The target was a type II toxin-antitoxin system RelE/ParE family toxin from Saprospirales.

Target sequence: MAQTYQVVVTPQAEESLDAIVGYLLETASDAVAERVRAGIIEEIRGLSNMPQRHGLLQGVDNLLITYRRALKWSYRIIFTVEEEDFLVLVIEIDHGKRNPEELKNVLL

Starting nanobody, numbered sequentially along the chain: QVQLQESGGGLVQAGGSLRLSCAASGNIYSTPLMGWYRQAPGKEREFVAAINRRGRTEYADSVKGRFTISRDNAKNTVYLQMNSLKPEDTAVYYCASILFGYWGQGTQVTVSS

Here is the predicted structure of the unmutated complex.
């Protein structure tokens, strides 16, 4: 039976999700914004199971924390796994075309 | 939630040393990555040093070789040893729980020439 991880979303990641939803409310529709929010939340919840199956975040090597990413549509859910505590920390949610150097500057 | 309390700041002459401490209380699982930032008047807050739970460290280029970050996980405390201080190191120094975005209130370090 696989170990279940506690999934915690940091304030930064919550703010990024809110910004994504806000953008979609202004540029698309309420229905699209709600579907995107719900899909991202569901993907985050799924990180409680086998989070290490998701690949490493590329372009950001040599950081103090090993970052992984899960993909939902064009969005990346950037997280780390604290194995000793069975904890997943969701650090950032962004659109997958973000400049890797800009992302590395906000990650450590 | 975690609360962070810095101490050890003060006035020191150039070339001198100070040791800053940051005591963390509350949920210790909120401290996988701890660090120090600083902000001089009129400037943006800048990264100084970080340390993970296993003791791996990273430093800003401007402090490499002069500053050492360390942590005592049993005391839930992070330290910044600052040697060979320069007037340019004058700033308010903030302890941070980096991944969670928690900050202390800061401690003033003033380096006189």
């Amino acid at each position: 039976m696989a170990q279940t991880y506690q999934v915690v979303v940091t304030p930064q990641a919550e703010e990024s999700l809110d910004a994504i939803v806000g953008y979609l409310l202004e540029t698309a529709s309420d229905a699209v914004a709600e579907r995107v929010r719900a899909g991202i939340i569901e993907e985050i919840r799924g990180l409680s199971n086998m989070p290490q199956r998701h690949g490493l975040l590329q372009g950001v090597d040599n950081l103090l924390i090993t970052y992984r990413r899960a993909l939902k549509w064009s969005y990346r859910i950037i997280f780390t796994v604290e194995e000793e505590d069975f904890l997943v920390l969701v650090i950032e949610i962004d659109h997958g075309k973000r400049n890797p150097e800009e992302l590395k500057n906000v990650l450590l | 939630q975690v609360q962070l309390q810095e101490s050890g700041g003060g006035l020191v002459q150039a070339g001198g040393s100070l040791r800053l401490s940051c005591a963390a209380s509350g949920n210790i699982y909120s401290t996988p990555l701890m660090g120090w930032y600083r902000q001089a008047p009129g400037k943006e807050r800048e990264f100084v040093a970080a340390i993970n739970r296993r003791g791996r460290t990273e430093y800003a280029d401007s402090v490499k070789g002069r500053f050492t970050i360390s942590r005592d996980n049993a005391k839930n405390t992070v330290y910044l040893q600052m040697n060979s201080l320069k007037p340019e190191d004058t700033a308010v120094y903030y302890c941070a729980s980096i991944l969670f975005g928690y900050w202390g209130q800061g401690t003033q370090v003033t380096v006189s020439s």

All structures and effects described here were predicted by a model, and none was measured experimentally.

The first mutant carried E58N in the binder's CDR2. Glu58 had no assignable contacts, because the starting design could not be placed reliably on the target. Predicted affinity was lower. The mutant could not be placed either, so the loss had no structural explanation.

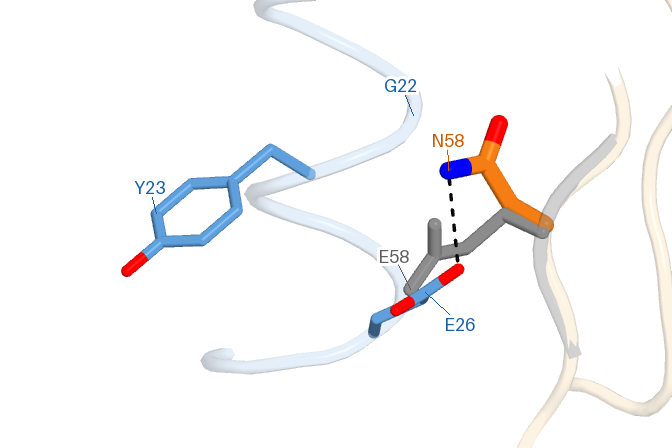
E58N near target Gly22, Tyr23 and Glu26, with the old binder laid onto the new pose (old side chain gray, new one orange, target residues blue). Throughout, dashed lines are the polar contacts of just the one model drawn; the description keeps to bonds found in a majority of the models.

R53H replaced a CDR2 arginine that likewise had no known partner. Computed binding went down. The pose remained uncertain, leaving it unclear whether the lost positive charge mattered.

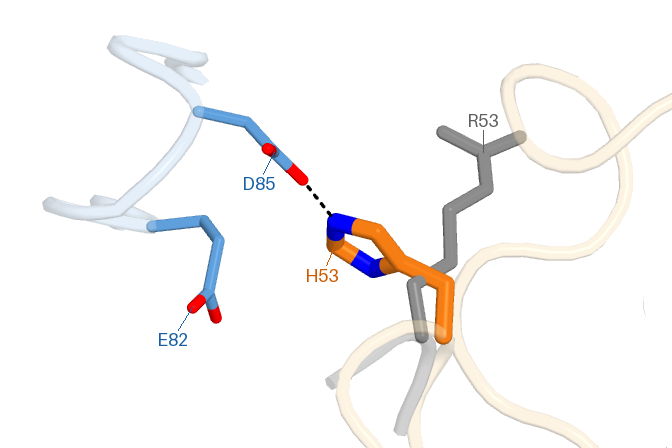
R53H near target Glu82 and Asp85, with the old binder overlaid on the new pose.

I51F put an aromatic ring in place of Ile51, another CDR2 residue without defined contacts. It was expected to hurt, and no dependable complex emerged to show why.

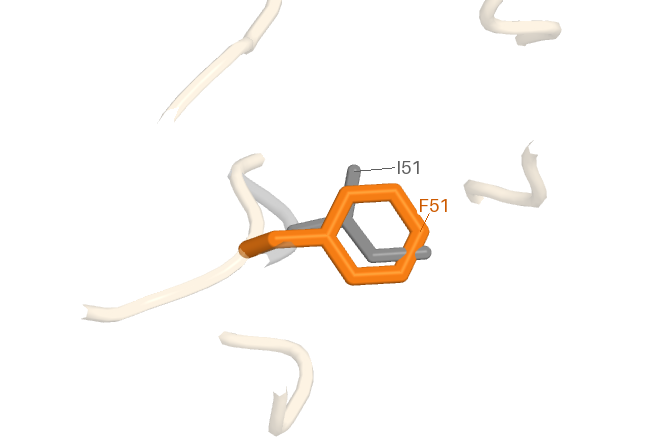
I51F, with the old binder overlaid on the new pose and no target residue close enough to draw.

In CDR3, L99Y enlarged a leucine whose partners were also unknown. Predicted affinity was about the same. The mutant did take up a defined pose, with Tyr99 against target Ile65 and Ile91 and hydrogen-bonded to target Tyr67. This suggested room for a ring, but the substitution was not kept.

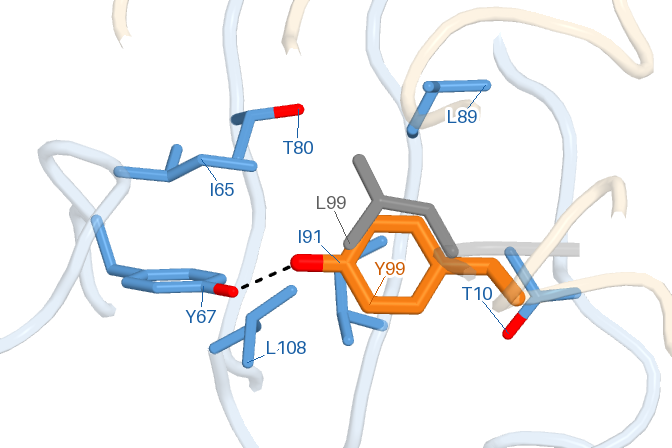
L99Y among target residues including Ile65, Tyr67 and Ile91.

R54V exchanged CDR2 Arg54, unplaced in the starting design, for a short hydrophobic residue. Computed binding hardly moved, and the pose stayed unresolved.

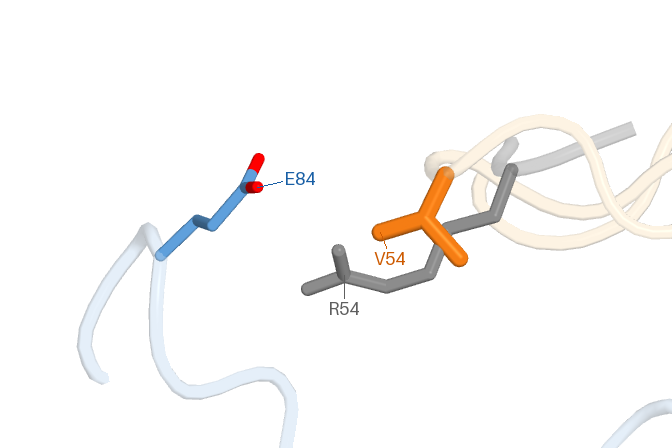
R54V beside target Glu84.

P32H altered a CDR1 proline with no established contacts. It was expected to make little difference, and His32 gained no partner that could be trusted.

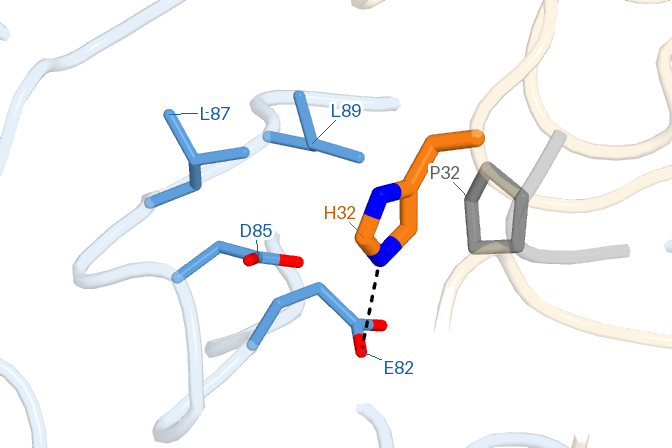
P32H near target Glu82, Asp85, Leu87 and Leu89.

R53N returned to the unplaced Arg53 with a neutral amide. Predicted affinity was essentially unchanged. Without a settled pose, nothing explained why asparagine was tolerated better than histidine.

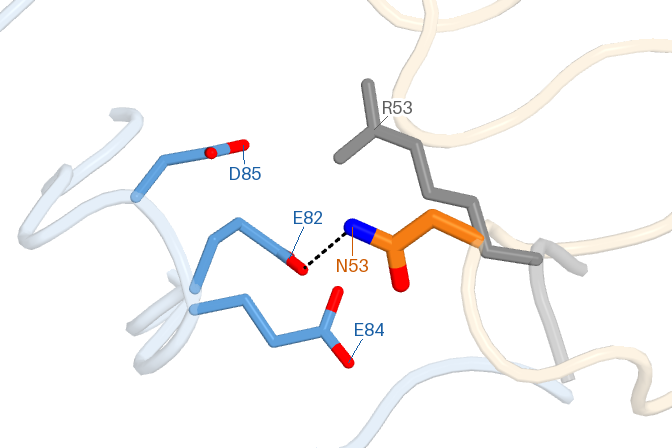
R53N near target Glu82, Glu84 and Asp85.

L33F enlarged Leu33 in CDR1, whose contacts were undefined too. Computed binding dropped. This complex was also too uncertain to interpret, and the starting sequence remained the best design so far.

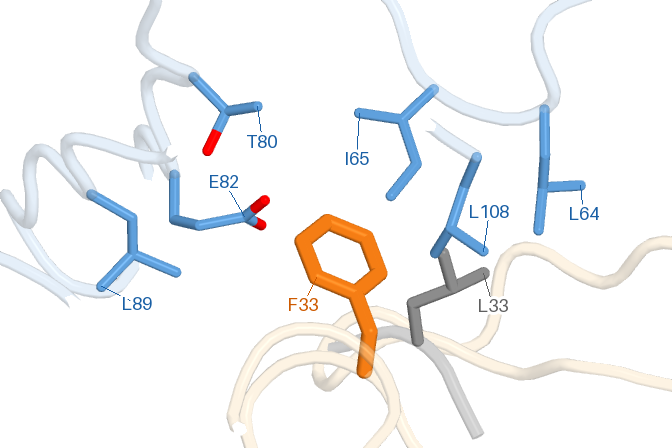
L33F near target residues including Leu64, Ile65, Thr80 and Leu89.

N52W swapped Asn52, a small polar CDR2 residue with no assigned partner, for tryptophan. Predicted affinity was much higher. The binder now had a well-defined pose, with Trp52 lying against Glu82 and Leu89 on the target's strands. The broad indole probably anchored the loop by covering the leucine and the nonpolar stem of the glutamate. This mutant became the best design so far.

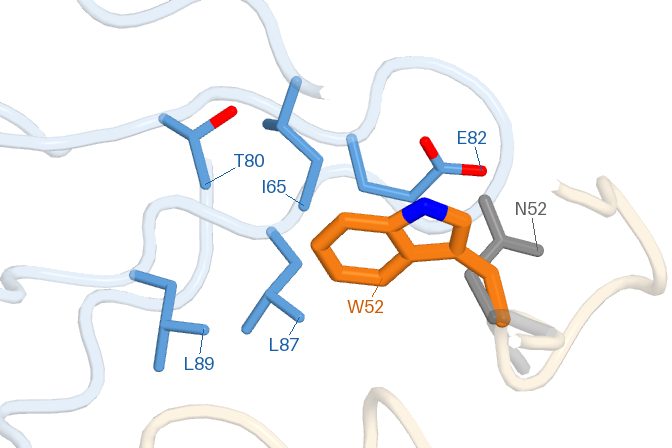
N52W near target residues including Glu82 and Leu89, with the old binder overlaid on the new pose.

On that background, F100I replaced a CDR3 phenylalanine that rested on target Val8, Thr10, Pro11 and Leu89. Computed binding fell sharply. Ile100 only grazed those residues, and binder Leu99 lost target Leu107, although binder Tyr29 picked up packing with target Gln6. The patch seemed to need the reach and flat face of a ring, which hydrophobicity alone did not supply.

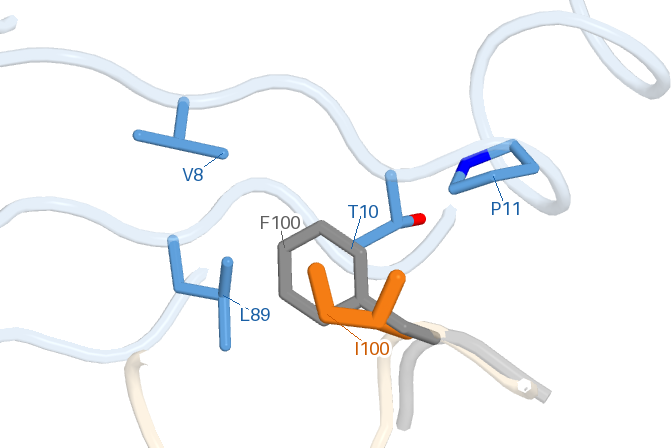
F100I with target Val8, Thr10, Pro11 and Leu89.

P32W introduced a bulky side chain where binder Pro32 touched target Leu87. It was expected to hurt. Trp32 hydrogen-bonded to target Glu82 and lay against Glu82, Asp85, Leu87 and Leu89, while binder Tyr29 also gained contacts. However, the pose shifted, separating binder Phe47, Trp52 and Arg54 from target Leu108, Glu82 and Glu84, respectively. The new contacts apparently did not make up for those displaced.

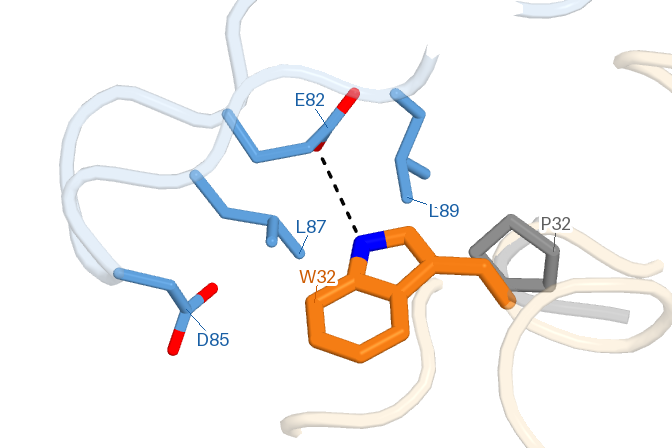
P32W with target Glu82, Asp85, Leu87 and Leu89, the old binder overlaid on the new pose.

R54A trimmed binder Arg54, which lay against target Glu84 and Asp85 without forming a salt bridge. Predicted affinity rose. Ala54 kept both contacts, and neighboring Arg53 gained a hydrogen bond to target Gln6. A small residue may have let CDR2 settle against this acidic turn without having to order a long, flexible side chain. Valine had been neutral here, but in a binder lacking a defined pose. R54A joined N52W in the best design so far.

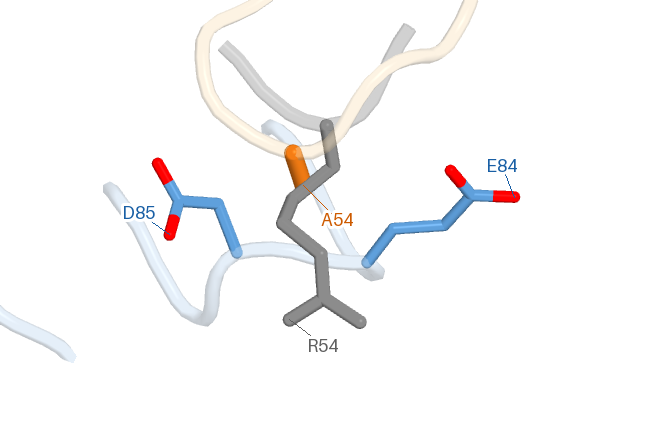
R54A beside target Glu84 and Asp85.

R53T shortened binder Arg53, which now hydrogen-bonded to target Gln6 and both contacted and formed a salt bridge with target Asp85. Computed binding went down. Thr53 held no stable contact, and the binder adopted a different pose. Arginine's length and charge probably helped orient the loop once Trp52 was present, a role the earlier substitutions at this position could not have revealed.

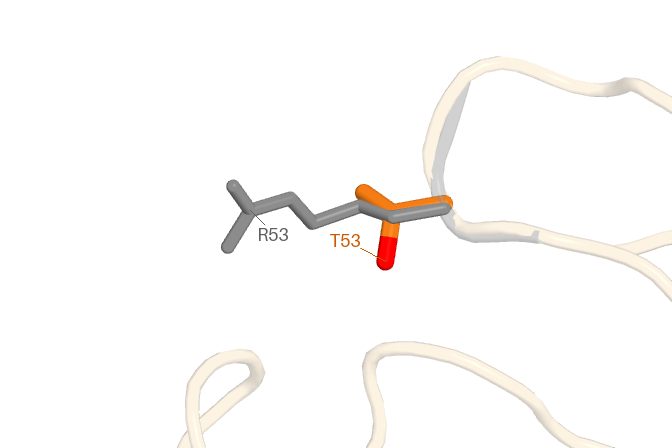
R53T, with the old binder overlaid on the new pose and no target residue near enough to draw.

P32V placed a branched side chain at binder Pro32, then in contact with target Leu87 and Leu89. Predicted affinity was lower. Val32 touched target Glu82 instead, and binder Tyr29 gained packing, but Trp52 lost Glu82, and Arg53 lost its Gln6 hydrogen bond and its packing on Asp85. As with tryptophan, replacing the proline disturbed CDR2 contacts, suggesting that its compact, rigid ring suited the docked arrangement.

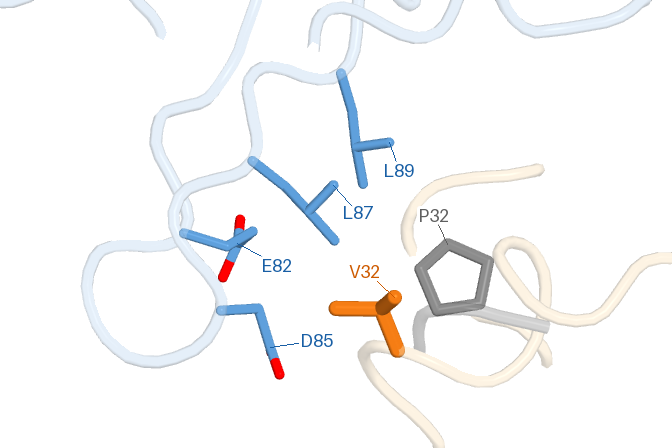
P32V with target Glu82, Asp85, Leu87 and Leu89.

A54H put an imidazole where binder Ala54 met target Glu84 and Asp85. It was expected to hurt badly. His54 hydrogen-bonded to target Glu82, Glu84 and Asp85, yet binder Arg53 lost its hold on both Gln6 and Asp85, salt bridge included. The ring likely competed with the arginine for the acidic turn, so the extra hydrogen bonds were a poor trade.

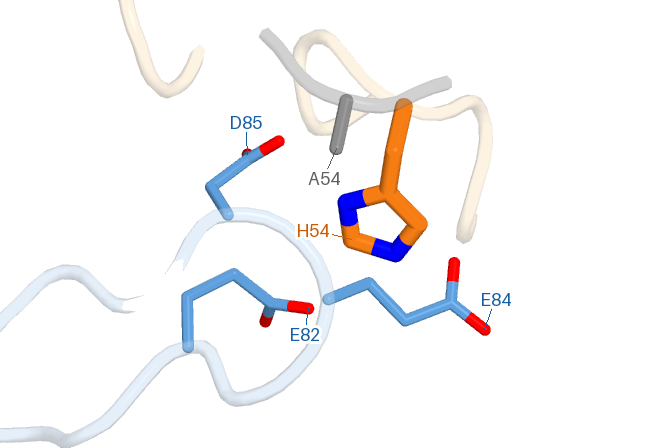
A54H with target Glu82, Glu84 and Asp85.

L99F gave an aromatic side chain to binder Leu99, which was touching target Ile91. Computed binding went up. Phe99 kept that contact and reached target Thr10, Ile65, Leu107 and Leu108, while binder Tyr29 and Trp52 added packing with target Gln6 and Thr80, respectively. The ring appeared to fill a largely hydrophobic hollow more completely. Tyrosine had been neutral here, but before N52W, so its hydroxyl could not be blamed. L99F was carried into the best design so far.

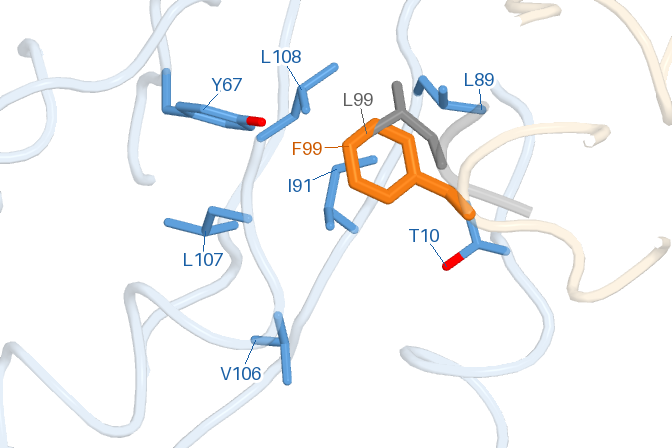
L99F among target residues including Thr10, Ile91, Leu107 and Leu108.

F99E put a carboxylate in place of that ring and its contacts with target Thr10, Ile65, Ile91, Leu107 and Leu108. Predicted affinity was far lower. The binder no longer had a reliable pose, probably because glutamate both removed the packing and brought a charge into nonpolar surroundings.

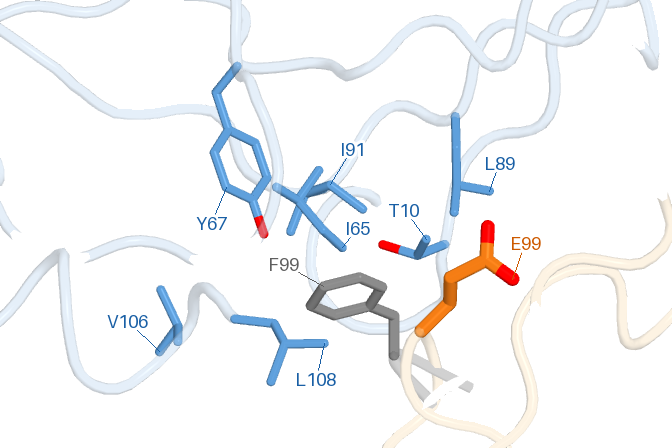
F99E laid onto the earlier design's pose, near target residues including Ile65, Ile91 and Leu108.

Y29E changed a CDR1 tyrosine that leaned on target Gln6 and hydrogen-bonded to it. Computed binding stayed about level. Glu29 merely brushed Gln6, which suggested that this contact contributed little. The substitution was not retained.

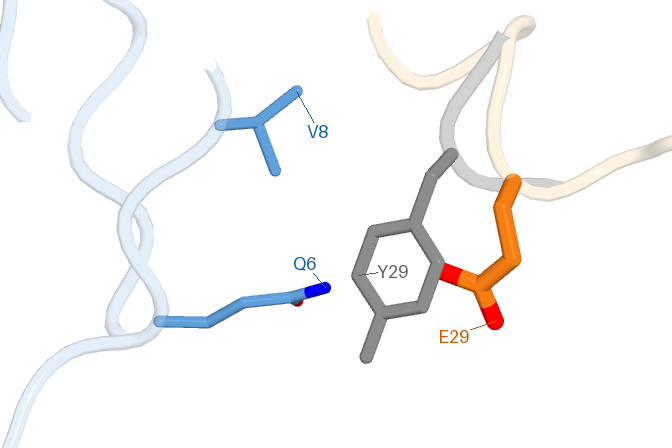
Y29E near target Gln6 and Val8.

The best design overall combined N52W, R54A and L99F. Its predicted affinity was much higher than that of the starting nanobody, and its interface was modelled with confidence.

Final sequence: QVQLQESGGGLVQAGGSLRLSCAASGNIYSTPLMGWYRQAPGKEREFVAAIWRAGRTEYADSVKGRFTISRDNAKNTVYLQMNSLKPEDTAVYYCASIFFGYWGQGTQVTVSS

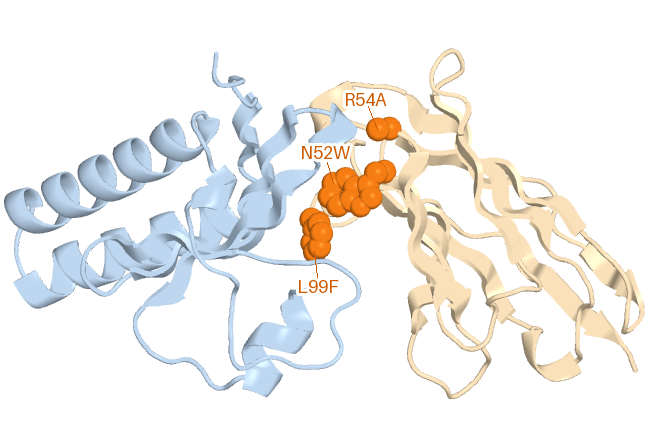
The final complex, with the target pale blue, the binder pale orange and side chains differing from the start as orange spheres.

For this target, the predictions favored aromatic side chains at three binder positions: Trp52 over target Thr80, Glu82 and Leu89; Phe99 among target Thr10, Ile65, Ile91, Leu107 and Leu108; and Phe100 on target Val8, Thr10, Pro11 and Leu89. Binder Ile98 and framework Phe47 extended this hydrophobic coverage to target Leu108, and Phe47 also to Leu64, though neither was varied.

At the target's acidic edge, the predictions favored a long, positive side chain at binder position 53 to pair with Asp85, and a small one at 54 beside Glu84. Binder Arg56, also never varied, formed a salt bridge with target Glu82. Proline was preferred at binder position 32, against target Leu87, whereas position 29 tolerated glutamate. The changes to avoid were a negative charge at 99, a smaller aliphatic residue at 100, histidine at 54, and substitutions that gained local contacts while displacing Trp52 or Arg53.